# Side-chain choices in a minibinder against a GIY-YIG domain-containing protein

The target is a GIY-YIG domain-containing protein.

Target sequence: MTYYVYILQCKDRSLYTGSTNDYKRRFLEHTEGEGAKYTRAKGAQKIVHVEEFATRNEALKRESKIKSLTRKKKLLVIKNAKSI

Starting minibinder: QLISRREVDAAQNELDQMRQQLLDPALSTAELFRILDRAGDVASGLNDYLEGYPDVSPEEQAAGEQVHEDLQAVERELIRRIDAQ

Modelled complex:
Amino acid sequence: MTYYVYILQCKDRSLYTGSTNDYKRRFLEHTEGEGAKYTRAKGAQKIVHVEEFATRNEALKRESKIKSLTRKKKLLVIKNAKSI
Amino acid sequence: QLISRREVDAAQNELDQMRQQLLDPALSTAELFRILDRAGDVASGLNDYLEGYPDVSPEEQAAGEQVHEDLQAVERELIRRIDAQ
């Protein structure tokens, strides 16, 4: 089973980090107002970053790491992933 | 936000609670992951405060950066314990 860590950009350009085993369904939940309280308040716009993991534990650890980053460092994660 | 510019104090209180929880060597993997998620959320909120408010004093900025570093240490310990399961 594959697990995903994603960065979601909201309509106010804020960044939300989450993890899931189905990021496409999870994104639809966010856009339909069924997602996290944060994204419901700010309005989900688009996924700007996705990483794959073989285990839930690795995905959860990566999610926490990305959550703790400053906005500038989150933007570097997004930029560096595109260059790879 | 509990009290205006006391966001660093609130983050410190969360850190202290996590440290107290970690004294229990029998925490389950699920409990460890809940603490890890909370640590990430606290760190995120602290960064938003420190970056978003021009009135943060140098002393408060330094204190907030120390709390953030300590949260990273807590996160490393959580991960170590999760991996040891």

None of these binders has been made or tested, so all structures and effects on binding are predictions.

## Binder helices 2 and 3

The first design carries Glu51Lys, a charge reversal on binder helix 2. The starting binder cannot be placed reliably on the target, so Glu51 has no contacts to describe. Predicted affinity decreases, and the start remains the incumbent, meaning the best design so far, on which the next replacement is made. The placement of the lysine variant is also uncertain, which leaves the decrease without a structural explanation.

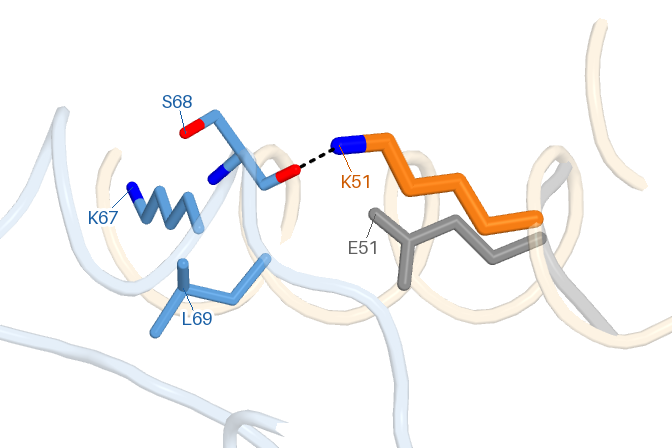
Glu51Lys near target Lys67, Ser68 and Leu69, with the old binder laid onto the new pose; the old side chain is gray, the new one orange and target residues blue. Here and below, any dashes link polar atoms that lie close in one sampled model; a bond that most other predictions lack is treated as absent in the text.

Glu75Ile exchanges an acid on binder helix 3 for a branched hydrocarbon, again with no trustworthy contacts for the old residue. Predicted affinity is much higher, and this design becomes the incumbent. The binder now takes a defined position, with Ile75 brushing target Ser64 and Ser68. Such light contact hardly accounts for so large a gain. One possibility is that a sufficiently large nonpolar group fits where a carboxylate would be costly to strip of water.

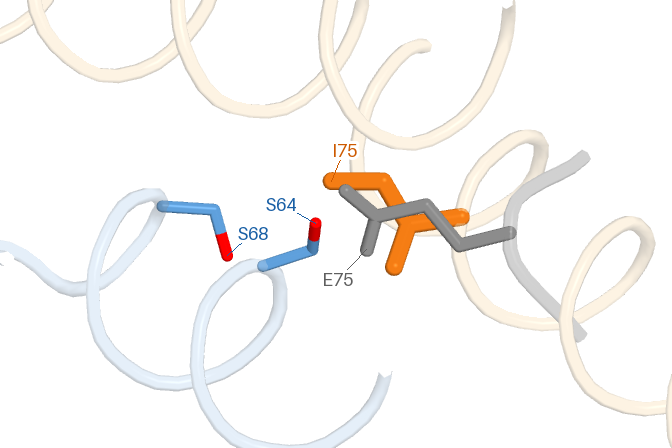
Glu75Ile beside target Ser64 and Ser68.

## Binder aspartates facing target Lys61 and Lys67

Asp83Asn turns a carboxylate on binder helix 3 into a neutral amide of similar size. Asp83 forms a salt bridge with target Lys61, while also lying near the like charge of target Glu58. The predicted effect is strongly negative, and the incumbent keeps its aspartate. The variant has no dependable binding position, suggesting that the aspartate's pairing with Lys61 is worth more than any relief from repulsion by Glu58.

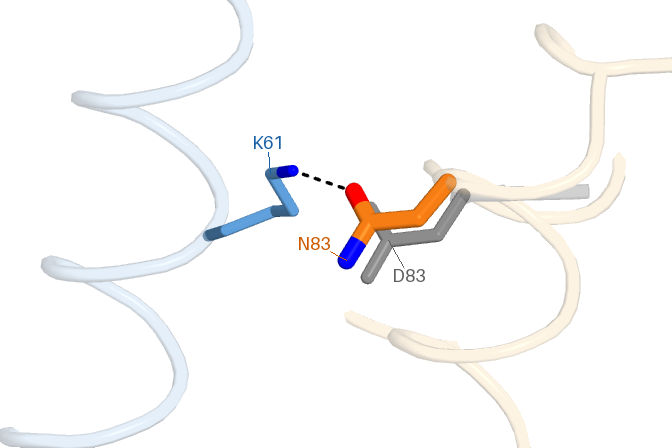
Asp83Asn with target Lys61.

On binder helix 2, Asp41Trp puts a large aromatic ring in place of the salt-bridge partner of target Lys67. Predicted affinity is lower, so the replacement is dropped. Trp41 lies against target Tyr16, Ala36 and Tyr38, but the salt bridge is gone, and binder Ile79 no longer rests on target Lys65. The added packing apparently fails to repay these losses.

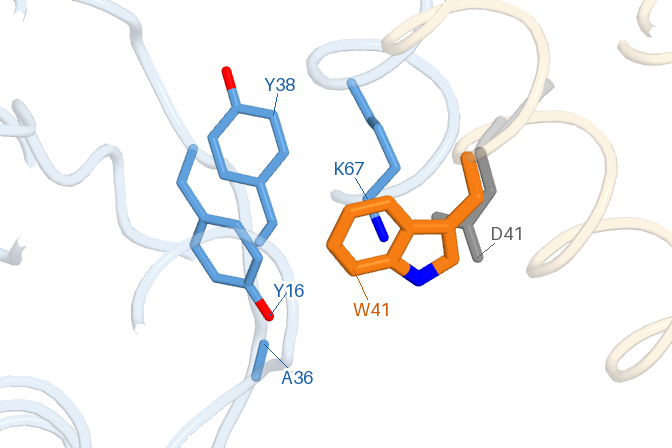
Asp41Trp among target Tyr16, Ala36, Tyr38 and Lys67.

Asp83Tyr places a phenol ring where the binder's aspartate pairs with target Lys61, close to Glu58. This replacement is predicted to be very harmful, and Asp83 stays. No reliable arrangement of the complex emerges. Tyrosine can form hydrogen bonds, but it is bulky and uncharged, and probably cannot stand in for a compact carboxylate.

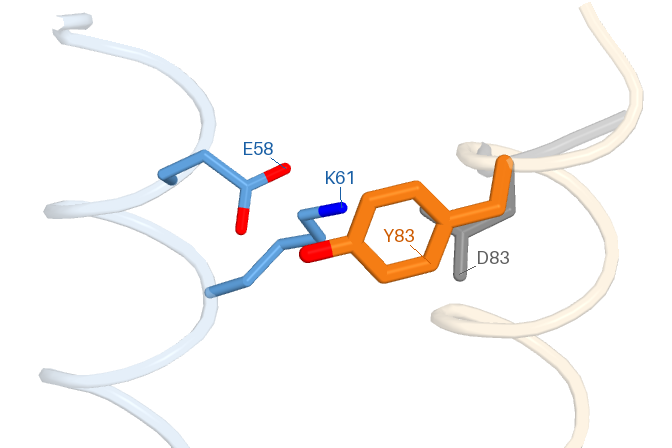
Asp83Tyr laid onto the earlier design's pose, with target Glu58 and Lys61.

## The isoleucines of binder helix 3

Ile75Val removes a single carbon from the binder side chain that grazes target Ser64 and Ser68. Predicted affinity decreases sharply, leaving the incumbent unchanged. With valine, the binder's position on the target becomes uncertain. Since both residues are nonpolar and branch at the same carbon, the likely difference is reach: hydrophobic character alone seems insufficient here.

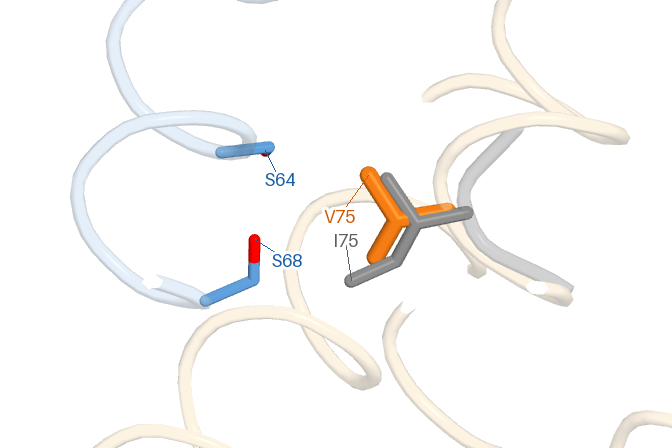
Ile75Val beside target Ser64 and Ser68.

Ile79Glu introduces a negative charge where the binder's isoleucine lies against target Lys61 and Lys65. The predicted effect is negative, and Ile79 is retained. Glu79 only skims the two lysines, forming no salt bridge, and binder Ser44 loses its packing against target Lys67. A lysine offers a hydrocarbon stem as well as a charged tip, and this position appears better placed to use the stem.

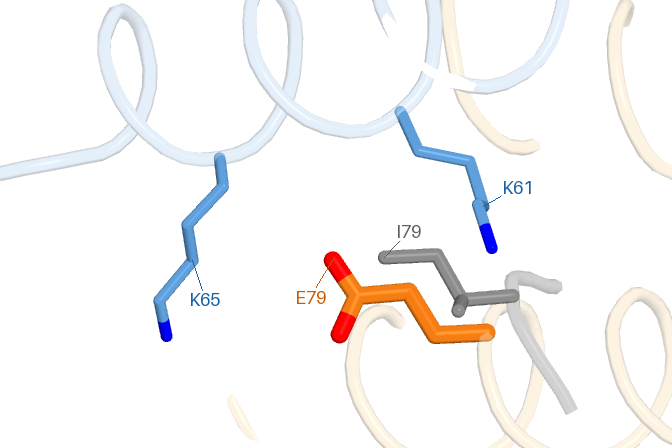
Ile79Glu with target Lys61 and Lys65.

## Polar contacts with target Tyr38 and Lys61

Asp48Gln lengthens and neutralizes a side chain on binder helix 2 that hydrogen-bonds to target Tyr38. The design has lower predicted affinity than the incumbent and is set aside. Gln48 keeps the hydrogen bond and adds packing against Tyr38, while binder Ile79 loses its packing with target Lys65. The local contacts do not explain the decrease, though the distant loss may reflect an unfavorable shift of the whole binder.

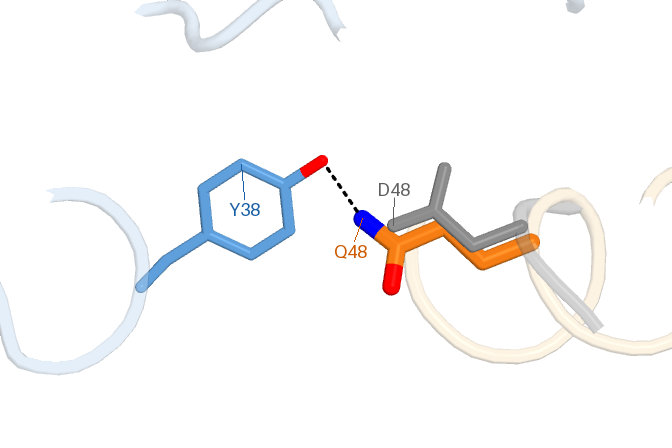
Asp48Gln next to target Tyr38.

Asp83Gln makes the same chemical exchange at the binder aspartate that bridges to target Lys61 near Glu58. A large decrease in predicted affinity follows, and the incumbent stands. The variant cannot be positioned with confidence. As with asparagine, a neutral amide presumably cannot reproduce the aspartate's charge pairing, and extra length does not compensate.

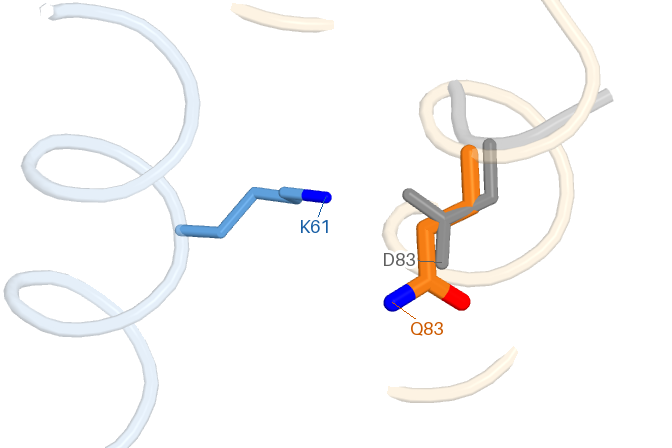
Asp83Gln superimposed on the earlier design's pose, with target Lys61.

## Binder helix 2 opposite target Ser64 and Lys67

Gly40His adds an imidazole ring at a binder position that has no side chain and makes faint contact with target Ser64, Lys67 and Ser68. Predicted affinity is far lower, so glycine remains. The histidine variant has no well-defined placement. Where even glycine reaches the target, the backbones must be close, and there is probably too little room for a ring.

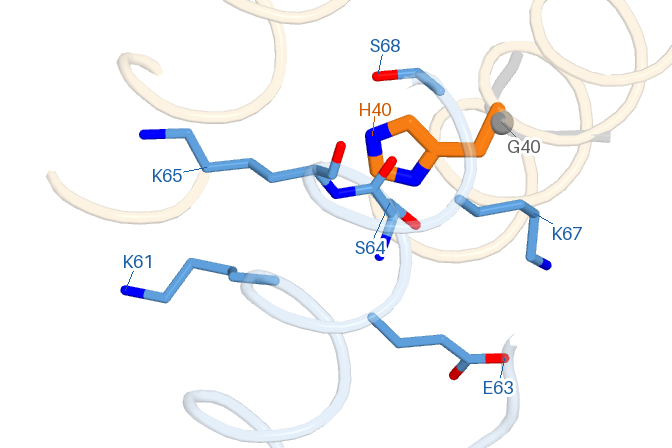
Gly40His laid onto the earlier design's pose, with target Lys61, Glu63, Ser64, Lys65, Lys67 and Ser68.

Asp37Arg reverses the charge of a binder residue that forms a salt bridge with target Lys67 and sits near the like charge of target Glu63. Predicted affinity increases, and the new incumbent carries Glu75Ile/Asp37Arg. Arg37 makes only glancing contact with target Ser64. The gain may therefore come from removing the repulsion with Glu63, especially as binder Asp41 can still pair with Lys67. A salt bridge is best judged together with the charges around it.

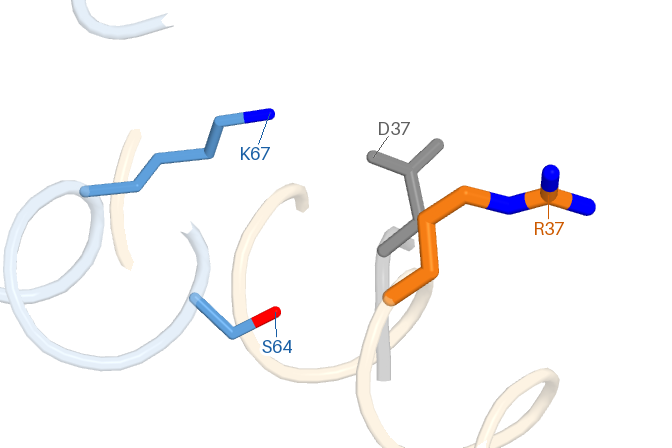
Asp37Arg with target Ser64 and Lys67.

Asp41Tyr puts an aromatic side chain in place of the binder's remaining acidic partner for target Lys67. The replacement is predicted to be harmful and is not carried forward. Tyr41 just reaches Lys67 and cannot form a salt bridge with it. Together with the tryptophan result, this suggests that charge pairing serves position 41 better than aromatic surface does.

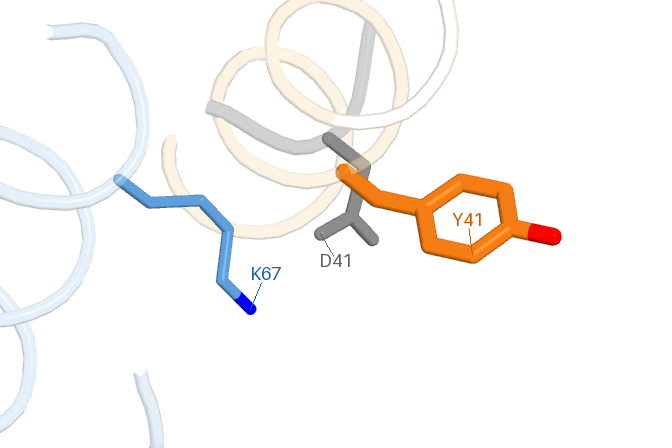
Asp41Tyr beside target Lys67.

Leu36His brings a polar ring to a binder position where leucine nestles against target Lys61 and Ser64, and where the backbone hydrogen-bonds to Ser64. Predicted affinity decreases greatly, and the incumbent keeps Leu36. The modelled complex is too uncertain to assign new contacts. A flat, polar imidazole is likely a poor match for the space that the aliphatic leucine fills.

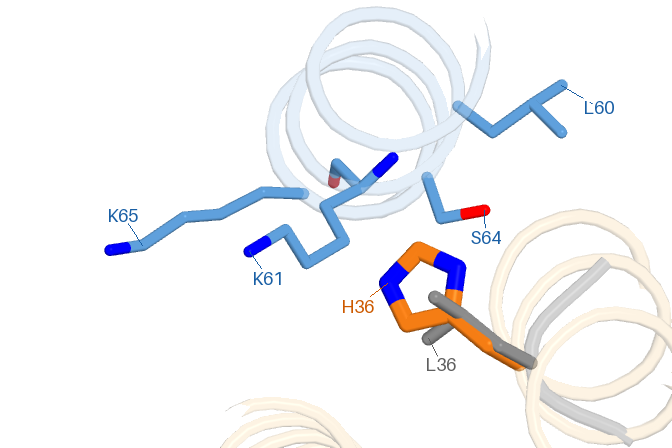
Leu36His overlaid on the earlier design's pose, with target Leu60, Lys61, Ser64 and Lys65.

## Binder helix 3 opposite target Lys61 and Lys65

Asp83Glu keeps the charge of the binder residue paired with target Lys61 and lengthens it by one methylene group. Predicted affinity is much lower, and aspartate is retained. Glu83 still forms the salt bridge, so the contacts alone do not explain the result. Taken with the asparagine, glutamine and tyrosine variants, it suggests that the position needs a carboxylate held at aspartate's particular distance from the backbone.

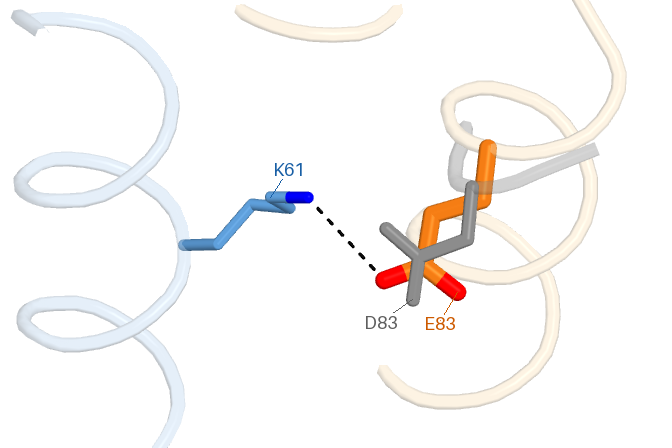
Asp83Glu next to target Lys61.

Arg76Asp reverses the charge of a binder residue that has no persistent contact with the target. The predicted effect is positive, and the incumbent becomes Glu75Ile/Asp37Arg/Arg76Asp. Asp76 forms a salt bridge with target Lys65, although the backbone hydrogen bond from binder Leu36 to target Ser64 disappears. Exchanging a positive charge for a negative one beside this lysine-rich helix plausibly outweighs that loss.

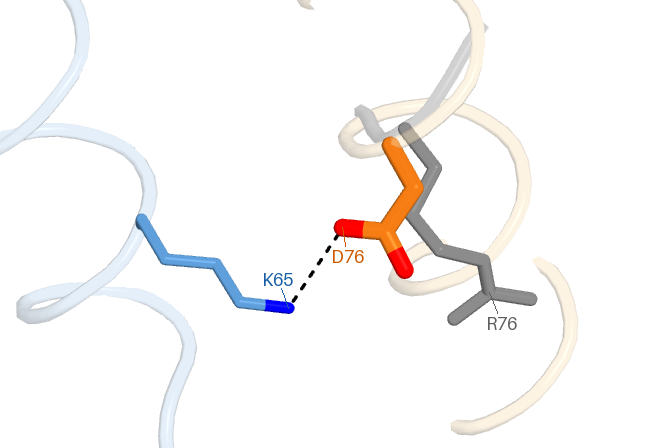
Arg76Asp with target Lys65.

Ile75Leu moves the branch point of the binder side chain without changing its size. In the incumbent, Ile75 now rests against target Lys65. Predicted affinity is essentially unchanged, and the incumbent keeps isoleucine. Leu75 instead makes light contact with target Ser64 and Ser68. Given the glutamate and valine results, nonpolar bulk seems to matter more here than exact shape.

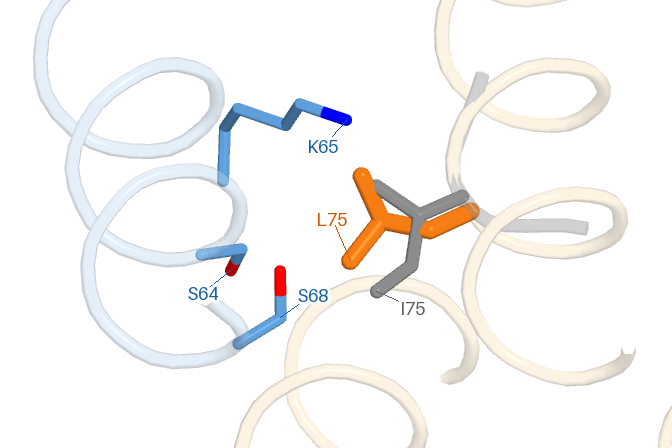
Ile75Leu among target Ser64, Lys65 and Ser68.

## The interface as a whole

The best design of the series is Asp37Arg/Glu75Ile/Arg76Asp. Its predicted affinity is far higher than that of the start, and its interface is modelled with confidence.

Final sequence: QLISRREVDAAQNELDQMRQQLLDPALSTAELFRILRRAGDVASGLNDYLEGYPDVSPEEQAAGEQVHEDLQAVIDELIRRIDAQ

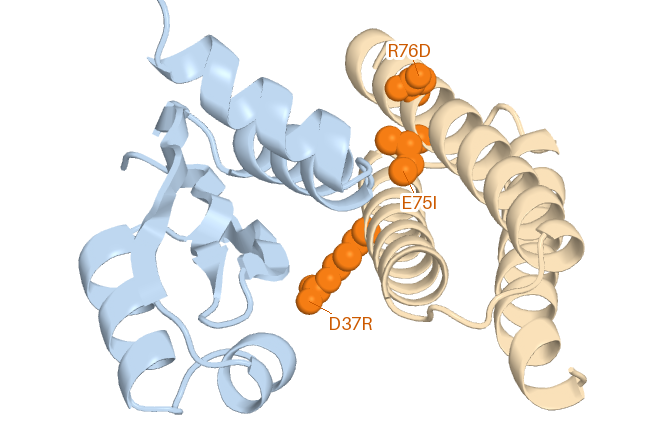
The whole final complex, with the target pale blue, the binder pale orange and the side chains that differ from the start as orange spheres.

The predictions favor a binder that lays helices 2 and 3 along the target's helical stretch from Asn57 to Ser68. From binder helix 2, Phe33 packs against target Asn57, Leu60 and Lys61, Leu36 against Lys61 and Ser64, Ala43 against Ser68, and Ser44 against Lys67. From binder helix 3, Ile75 covers target Lys65, while Ile79 and Ile82 meet Lys61. Where alternatives are compared, the preference is for aliphatic side chains: leucine at 36, isoleucine or leucine at 75, and isoleucine at 79.

Around this packing, the favored binder pairs aspartates with the target's lysines: Asp41 with Lys67, Asp76 with Lys65 and Asp83 with Lys61. Position 83 appears especially strict, since even glutamate is predicted to be very harmful. Negative charge is not preferred everywhere, however, and arginine fares better than aspartate at binder position 37, near target Glu63.

Hydrogen bonds complete the modelled site around the adjoining target loop. Binder Asn47 bonds to the target backbone at Ser68 and Leu69, and Glu51 to the backbone at Arg71. Binder His68 and Gln72 both engage the backbone of target Ser68, with Gln72 also reaching its side chain. Of these, only Glu51 is varied in the series, so the case for the others rests on the predicted structure, as it does for Phe33, Ala43, Ser44 and Ile82.

In the binder, the predictions argue against histidine in place of Leu36 or Gly40, aromatic rings at 41, glutamine at 48, lysine at 51, valine at 75, and glutamate at 75 or 79. They favor nonpolar side chains long enough to reach the target's lysine stems, short acids at the lysine tips, and minimal bulk at position 40, where the helices pass close together.